# Substitutions in a nanobody directed at an archaeal ArnR1-like protein

The target was an ArnR1-like winged helix-turn-helix domain-containing protein from Archaea, possibly represented by a single domain: MKAKRTKLEIIRDMLNILQRNRKVKITHLIYKANLSNNSIKPYLDDLLKNGLVEQYAEDDQKLFRITMKGNEFLMEFSKIKVFSESFGL

The starting binder was a nanobody (VHH) of 125 residues: QVQLQESGGGLVQAGGSLRLSCAASGRTSSIVSMGWFRQAPGKEREFVATILWLFGRTYYTDSVKGRFTISRDNAKNTVYLQMNSLKPDDTAVYYCAAARRYSGYEIEPDDVNYWGQGTQVTVSS

This is the structural model for those sequences.
Amino acid sequence: MKAKRTKLEIIRDMLNILQRNRKVKITHLIYKANLSNNSIKPYLDDLLKNGLVEQYAEDDQKLFRITMKGNEFLMEFSKIKVFSESFGL
Amino acid sequence: QVQLQESGGGLVQAGGSLRLSCAASGRTSSIVSMGWFRQAPGKEREFVATILWLFGRTYYTDSVKGRFTISRDNAKNTVYLQMNSLKPDDTAVYYCAAARRYSGYEIEPDDVNYWGQGTQVTVSS
Repeated sequence: MKAKRTKLEIIRDMLNILQRNRKVKITHLIYKANLSNNSIKPYLDDLLKNGLVEQYAEDDQKLFRITMKGNEFLMEFSKIKVFSESFGL
Repeated sequence: QVQLQESGGGLVQAGGSLRLSCAASGRTSSIVSMGWFRQAPGKEREFVATILWLFGRTYYTDSVKGRFTISRDNAKNTVYLQMNSLKPDDTAVYYCAAARRYSGYEIEPDDVNYWGQGTQVTVSS
């Protein structure tokens, strides 16, 4: 059985998906993040509220992308990981 | 392109109510949020309220919370601003705004893609 992700890990996964992919629709984000229509709402709300993600329209599609603030958030994640690994964690 | 047509402005006594409407036409599928700004004489245009297409979330500037309600009629591509308990300080030209992108809670003026022509709201004491 796969270990259940924490909220922070789910947010990281969503931001990584948006960083690596272009023209991401909500249905693709749900699928790639291994979420459901209901479970994605609070996470997506938090990402938009805090300016880590933006929604935009292009070619009559409603899409999502990571912001500069979202990229900075991911960099802080990477710093914690590198620091933890230097202590053998 | 998108055209925005406001209606519902006018003169009202303090404590009264008005309902503004903003009908969007054209390529409305490009819009992810709509909202209202207002500009009083001698002041800068200020954010009033927004409604997001995503989950129907709404946000208000502090001075109108509890008095104003923004809503959307999906079938008519129309956004409404119900303004209750009006005060003379609410006197302004009200502008409908639409954006093709958003992040955060309110529409930034620089992110507005389409403006309406404005409708005057005058609140007498």

Residues were numbered sequentially along each chain. The target site combined a helical face, including I26, K41, L44, D45, L48 and K49, with strands carrying V53 to A57, K62, F64 and R65, and a loop bearing D60. Of the binder's three recognition loops, CDR1 lay near target D60 and K62, CDR2 covered the helical face, and CDR3 followed the strand around target Q55.

All structures were predicted, and the binding outcomes were computed from their interfaces rather than measured. Each mutant was compared with the template, the best design up to that point.

## Y to W at position 102

The predicted effect of Y to W at position 102 on binding was strongly detrimental. The tyrosine had rested against target L48 and Q55, pairing its backbone with the latter. The mutant could not be placed reliably, so the larger ring may have fitted poorly among these neighbours.

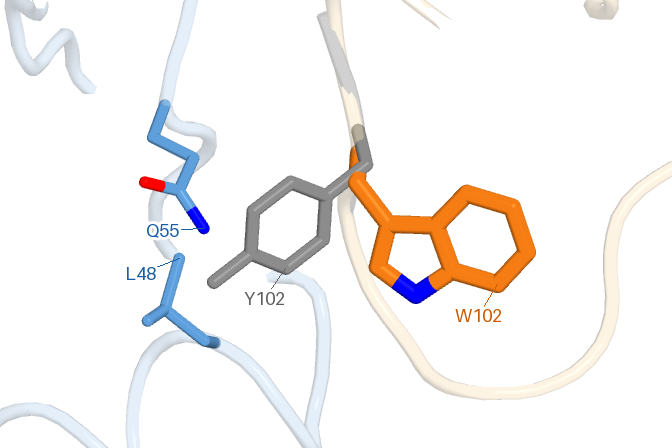
Y to W at position 102 beside target L48 and Q55, with the old side chain gray, the new one orange and target residues blue. Throughout, dashed lines are the polar contacts of just the one model drawn; the text counts only contacts that most of the models share.

## S to N at position 29

What S to N at position 29 did to predicted binding was weaken it greatly. The serine had hydrogen-bonded to target D60 and, through its backbone, to K62. No dependable complex emerged, perhaps because the longer side chain disturbed this arrangement.

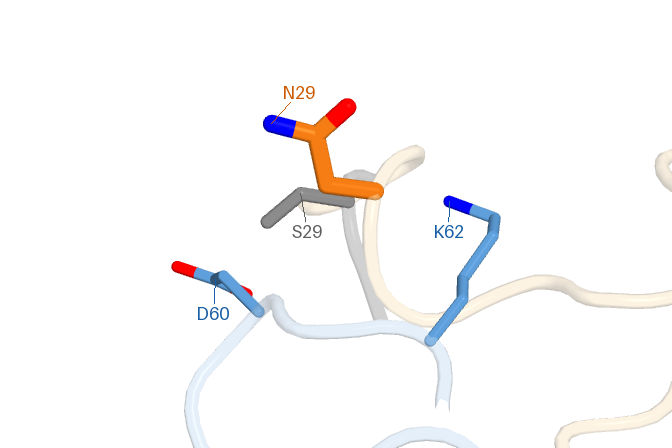
S to N at position 29, with target D60 and K62.

## S to I at position 30, V to S at 32 and S to F at 103

In this binder, the three substitutions sharply reduced modelled binding. Binder S30 had only grazed the target, whereas V32 had nestled against target Q55, Y56, A57 and K62, and S103 had hydrogen-bonded to the backbone of target V53. The mutant's placement was uncertain, and no single substitution could be blamed.

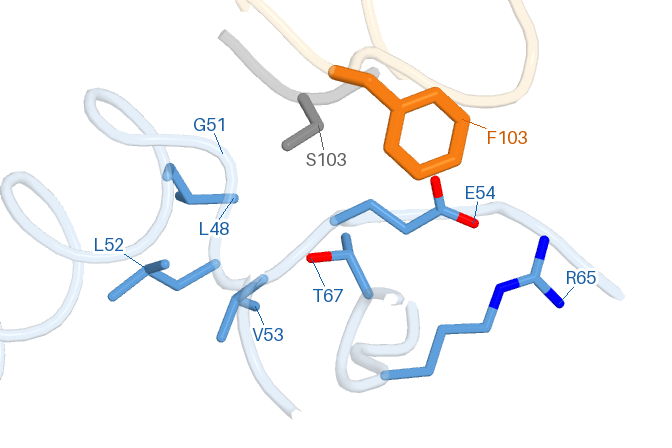
S to F at position 103, overlaid on the template's pose near target L48, V53 and E54.

## F to Y at position 55

The computed effect of F to Y at position 55 was roughly neutral, and it was not retained. The ring kept target I26 and K41 but lost L44 and D45. Binder Y59 gained contact with target K49 while binder Y102 left target L48, suggesting that gains and losses balanced.

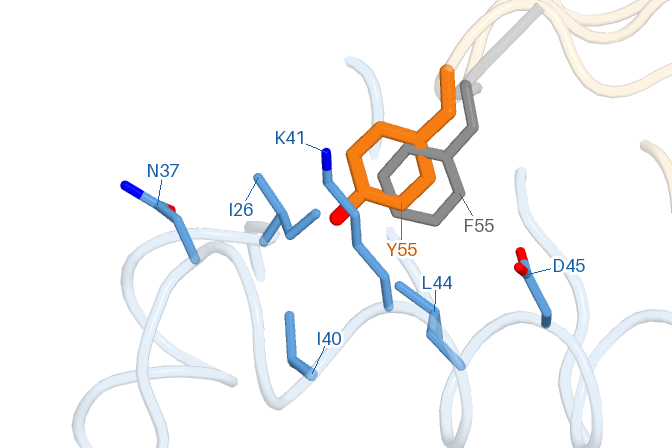
F to Y at position 55, with target I26, K41, L44 and D45.

## S to V at position 103

What S to V at position 103 did to expected binding was weaken it severely, leaving no credible complex. Valine lacks the hydroxyl with which serine had reached the backbone of target V53, and its branching may have crowded the strand.

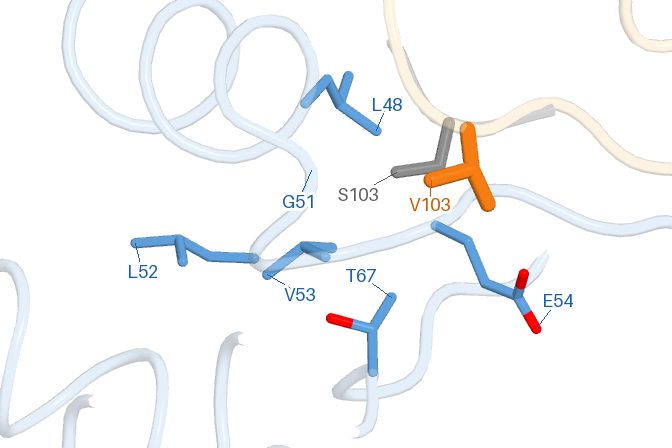
S to V at position 103, near target L48, V53 and E54.

## S to G at position 103

In this binder, S to G at position 103 reduced predicted binding, though less than valine had. No reliable geometry was obtained. Glycine cannot crowd the site, so the cost plausibly came from losing serine's contacts with target V53 and E54, or from a looser loop.

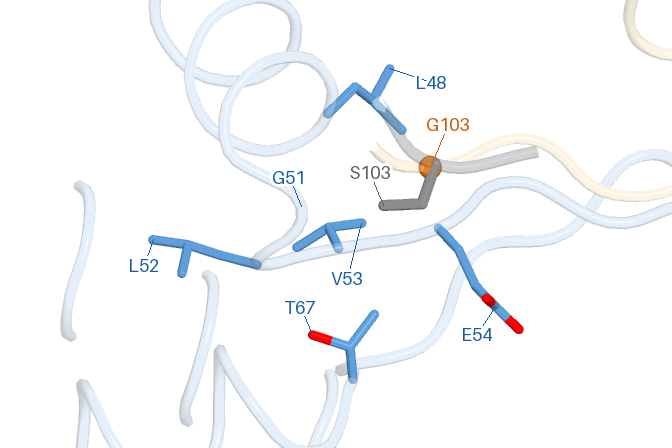
S to G at position 103, near target G51, V53 and E54.

## G to Y at position 104

The modelled effect of G to Y at position 104 was highly detrimental. The glycine had shared a backbone hydrogen bond with target L48, and the mutant found no convincing position. So close an approach to the helix probably left little room for a ring.

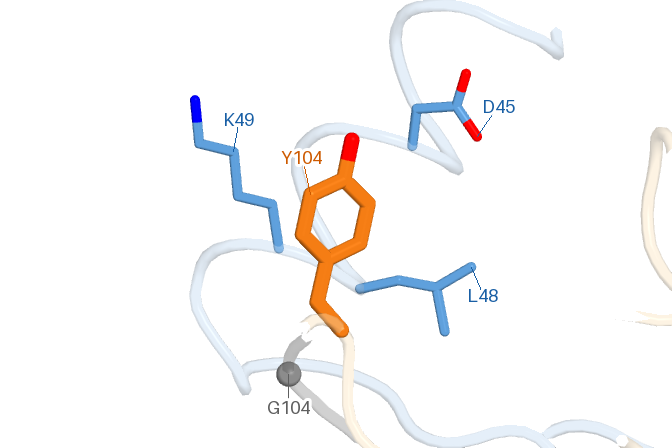
G to Y at position 104, with target D45, L48 and K49.

## R to S at position 57

What R to S at position 57 did to predicted binding was strengthen it, and this mutant became the template. A salt bridge to target D45 gave way to a hydrogen bond. Binder I31 and Y105 gained backbone hydrogen bonds to target K62 and K49, respectively, while binder S29 lost its packing against target D60 and its bond to K62. The shorter side chain may have let the loops settle differently while still satisfying the carboxylate.

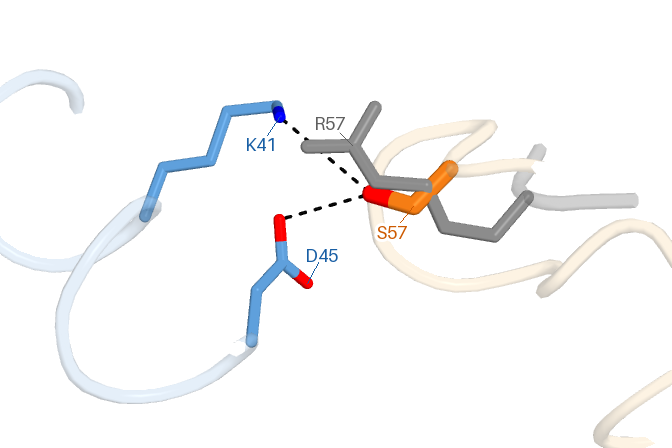
R to S at position 57, with target K41 and D45.

## I to Y at position 31, Y to W at 102 and S to G at 103

In this binder, the three substitutions boosted computed binding, and all were carried forward. Positions 31 and 102 kept their backbone bonds to target K62 and Q55, although W102 lost packing against target L48 and G103 only brushed the surface. Binder T28, S29 and V32 gained contacts with target K62, D60 and A57, respectively, while binder L54, F55 and R101 each shed some packing.

Both CDR3 substitutions had been unfavorable alone. Glycine may have accommodated the adjacent tryptophan, but contributions from Y31 or the inherited S57 could not be separated out.

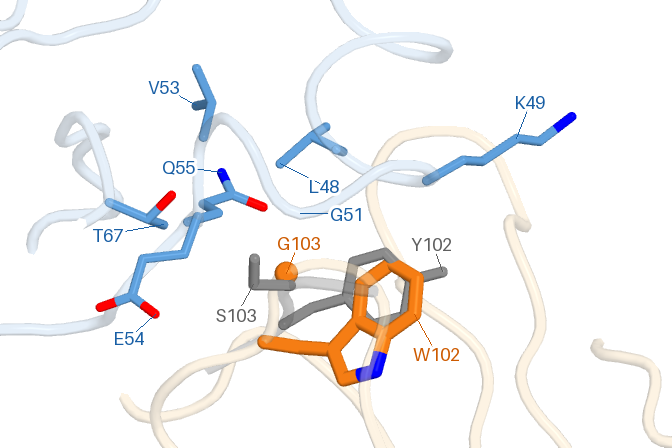
Y to W at position 102 and S to G at 103, near target L48, V53, E54 and Q55.

## S to F at position 30

The predicted effect of S to F at position 30 was essentially neutral, and the template stood. Serine had skimmed target A57 and D60, whereas phenylalanine leaned on D60. A nonpolar ring presumably gained little against a charged loop residue.

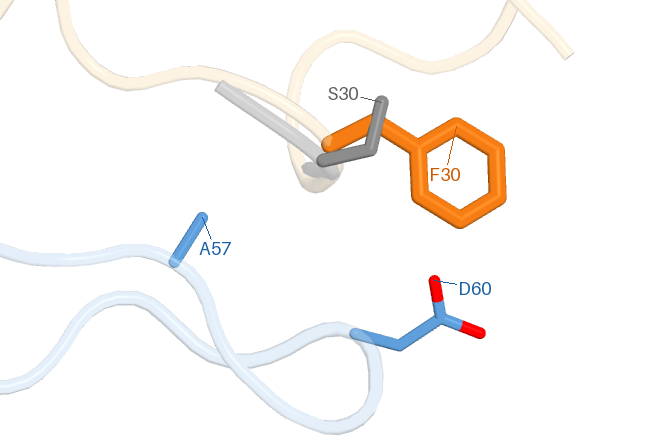
S to F at position 30, with target A57 and D60.

## F to Y at position 55, revisited

What F to Y at position 55 did to modelled binding in this background was strengthen it, giving a new template. Tyrosine kept target K41, L44 and D45 and gave up L48. Its hydroxyl may suit a hydrophobic patch with charged edges, though no new bond explained the gain. The earlier neutral result, in which the ring lost target L44 and D45, suggested that context mattered.

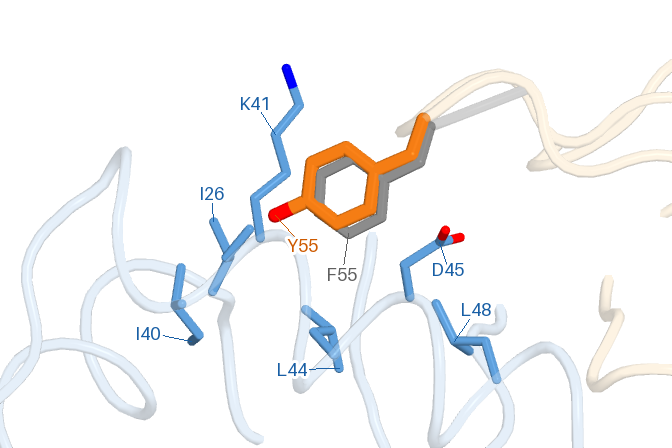
F to Y at position 55, with target K41, L44, D45 and L48.

## Y to V at position 31, R to T at 100 and G to M at 104

In this binder, the combination greatly reduced expected binding and yielded no trustworthy complex. The original residues had made backbone hydrogen bonds to target K62, A57 and L48, respectively. Crowding at position 104 would agree with the tyrosine result there, but was not tested separately.

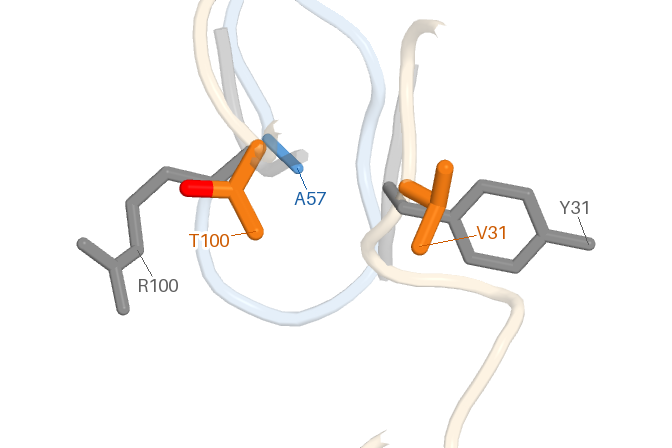
R to T at position 100 and Y to V at 31, with target A57.

## S to L at position 29, Y to M at 55 and R to K at 100

The computed effect of these substitutions was strongly detrimental. Binder L29 still touched target D60, and K100 still paired with the backbone of target A57, but M55 lost target D45. Binder T28 and L54 also lost target K62 and F64, while binder L52 gained target Q55. The losses spanned two loops and could not be traced to one substitution.

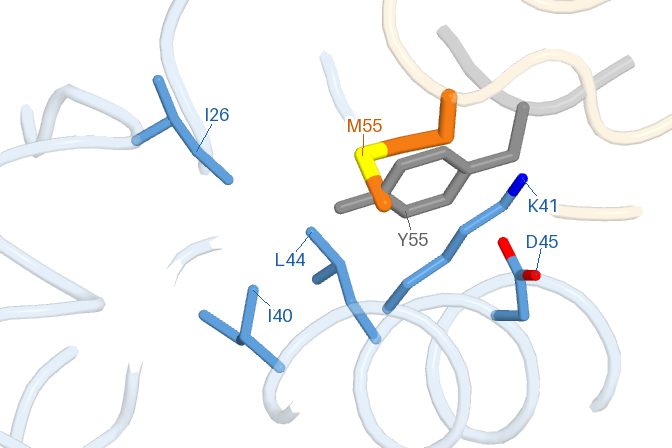
Y to M at position 55, with target K41, L44 and D45.

## G to I at position 103

What G to I at position 103 did to predicted binding was weaken it. Isoleucine pressed against target E54, and binder L52 reached target L48, but binder G104 and Y105 lost their hydrogen bonds to target L48 and E54. The added bulk apparently displaced its neighbours.

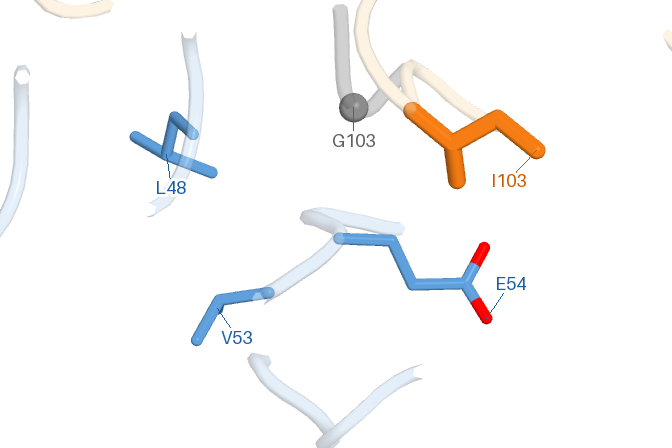
G to I at position 103, with target L48, V53 and E54.

## R to Y at position 27, Y to D at 55 and G to S at 103

In this binder, these substitutions markedly reduced modelled binding, and the mutant's orientation was unresolved. They removed the arginine that had formed a salt bridge with target D60 and replaced the ring beside target D45 with a like charge. Either could have been costly, as could restoring serine next to binder W102.

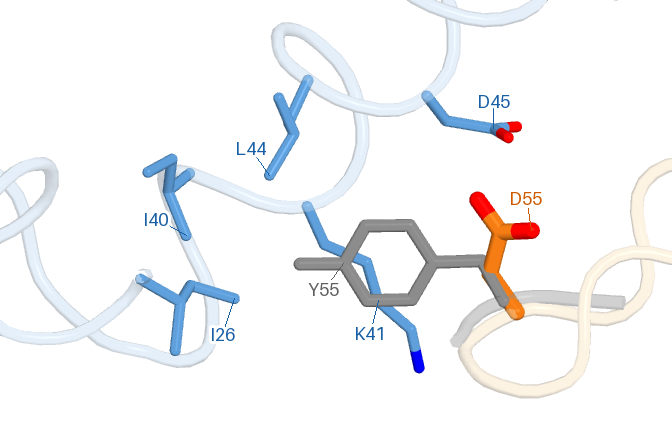
Y to D at position 55, overlaid on the template's pose near target K41, L44 and D45.

## Y to D at position 31

The predicted effect of Y to D at position 31 was severely detrimental, with no well-defined complex. Tyrosine had bonded to target K62 through its backbone, so the contacts did not explain the loss. Repulsion from nearby target D60 was one possibility.

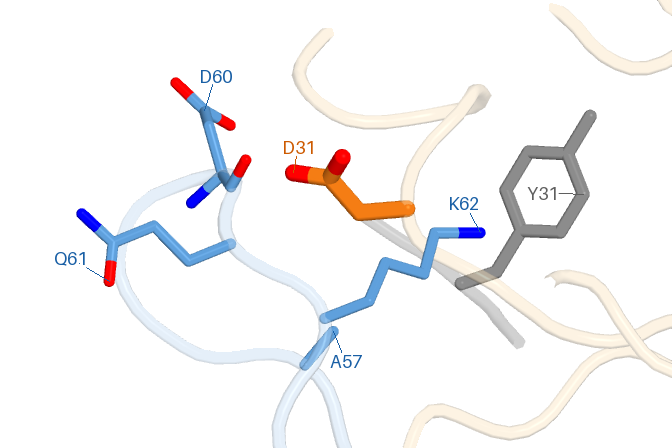
Y to D at position 31, with target A57, D60, Q61 and K62.

## D to E at position 110

What D to E at position 110 did to computed binding was leave it much as it was, and the template was kept. Neither residue touched the target consistently, although binder L54 lost contact with target I26.

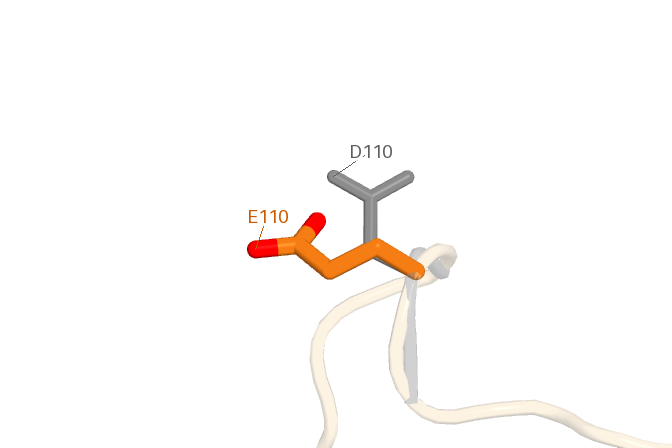
D to E at position 110, with no target residue close enough to draw.

## The resulting design and the target's preferences

The best design carried Y31, Y55, S57, W102 and G103, and was predicted to bind far better than the starting nanobody, through a confidently modelled interface: QVQLQESGGGLVQAGGSLRLSCAASGRTSSYVSMGWFRQAPGKEREFVATILWLYGSTYYTDSVKGRFTISRDNAKNTVYLQMNSLKPDDTAVYYCAAARRWGGYEIEPDDVNYWGQGTQVTVSS

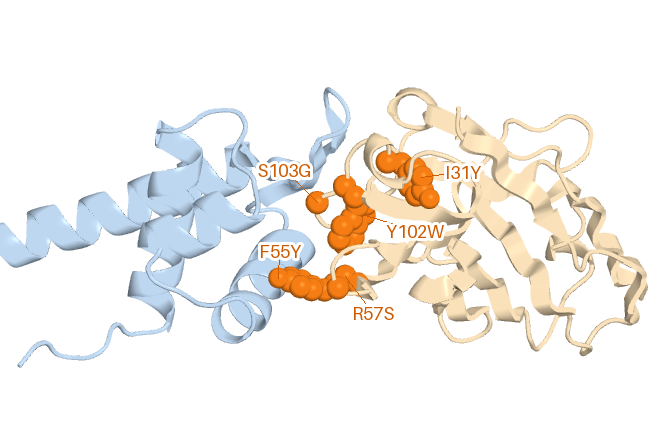
The final complex, with the target pale blue, the binder pale orange and the substituted side chains as orange spheres.

The predictions favored an interface rich in backbone hydrogen bonds. Binder R100, W102 and G104 paired with target A57, Q55 and L48, and binder T28 and Y31 held target K62. Around them, binder R27 and R101 formed salt bridges with target D60 and E54, and Y105 hydrogen-bonded to target E54. Binder V32 and L54 supplied nonpolar packing. Of these supporting side chains, none was varied alone.

At the helical face, the models favored an aromatic ring at binder position 55, ultimately tyrosine, and a small polar serine at 57 facing target D45. They also favored serine at 29 and glycine at 104, while W102 and G103 were favored only together, alongside Y31 and S57. Positions 30 and 110 tolerated the substitutions tried. The predictions argued against larger side chains at 29 and 104, branched or bulky ones at 103, and negative charge at 31 and possibly 55.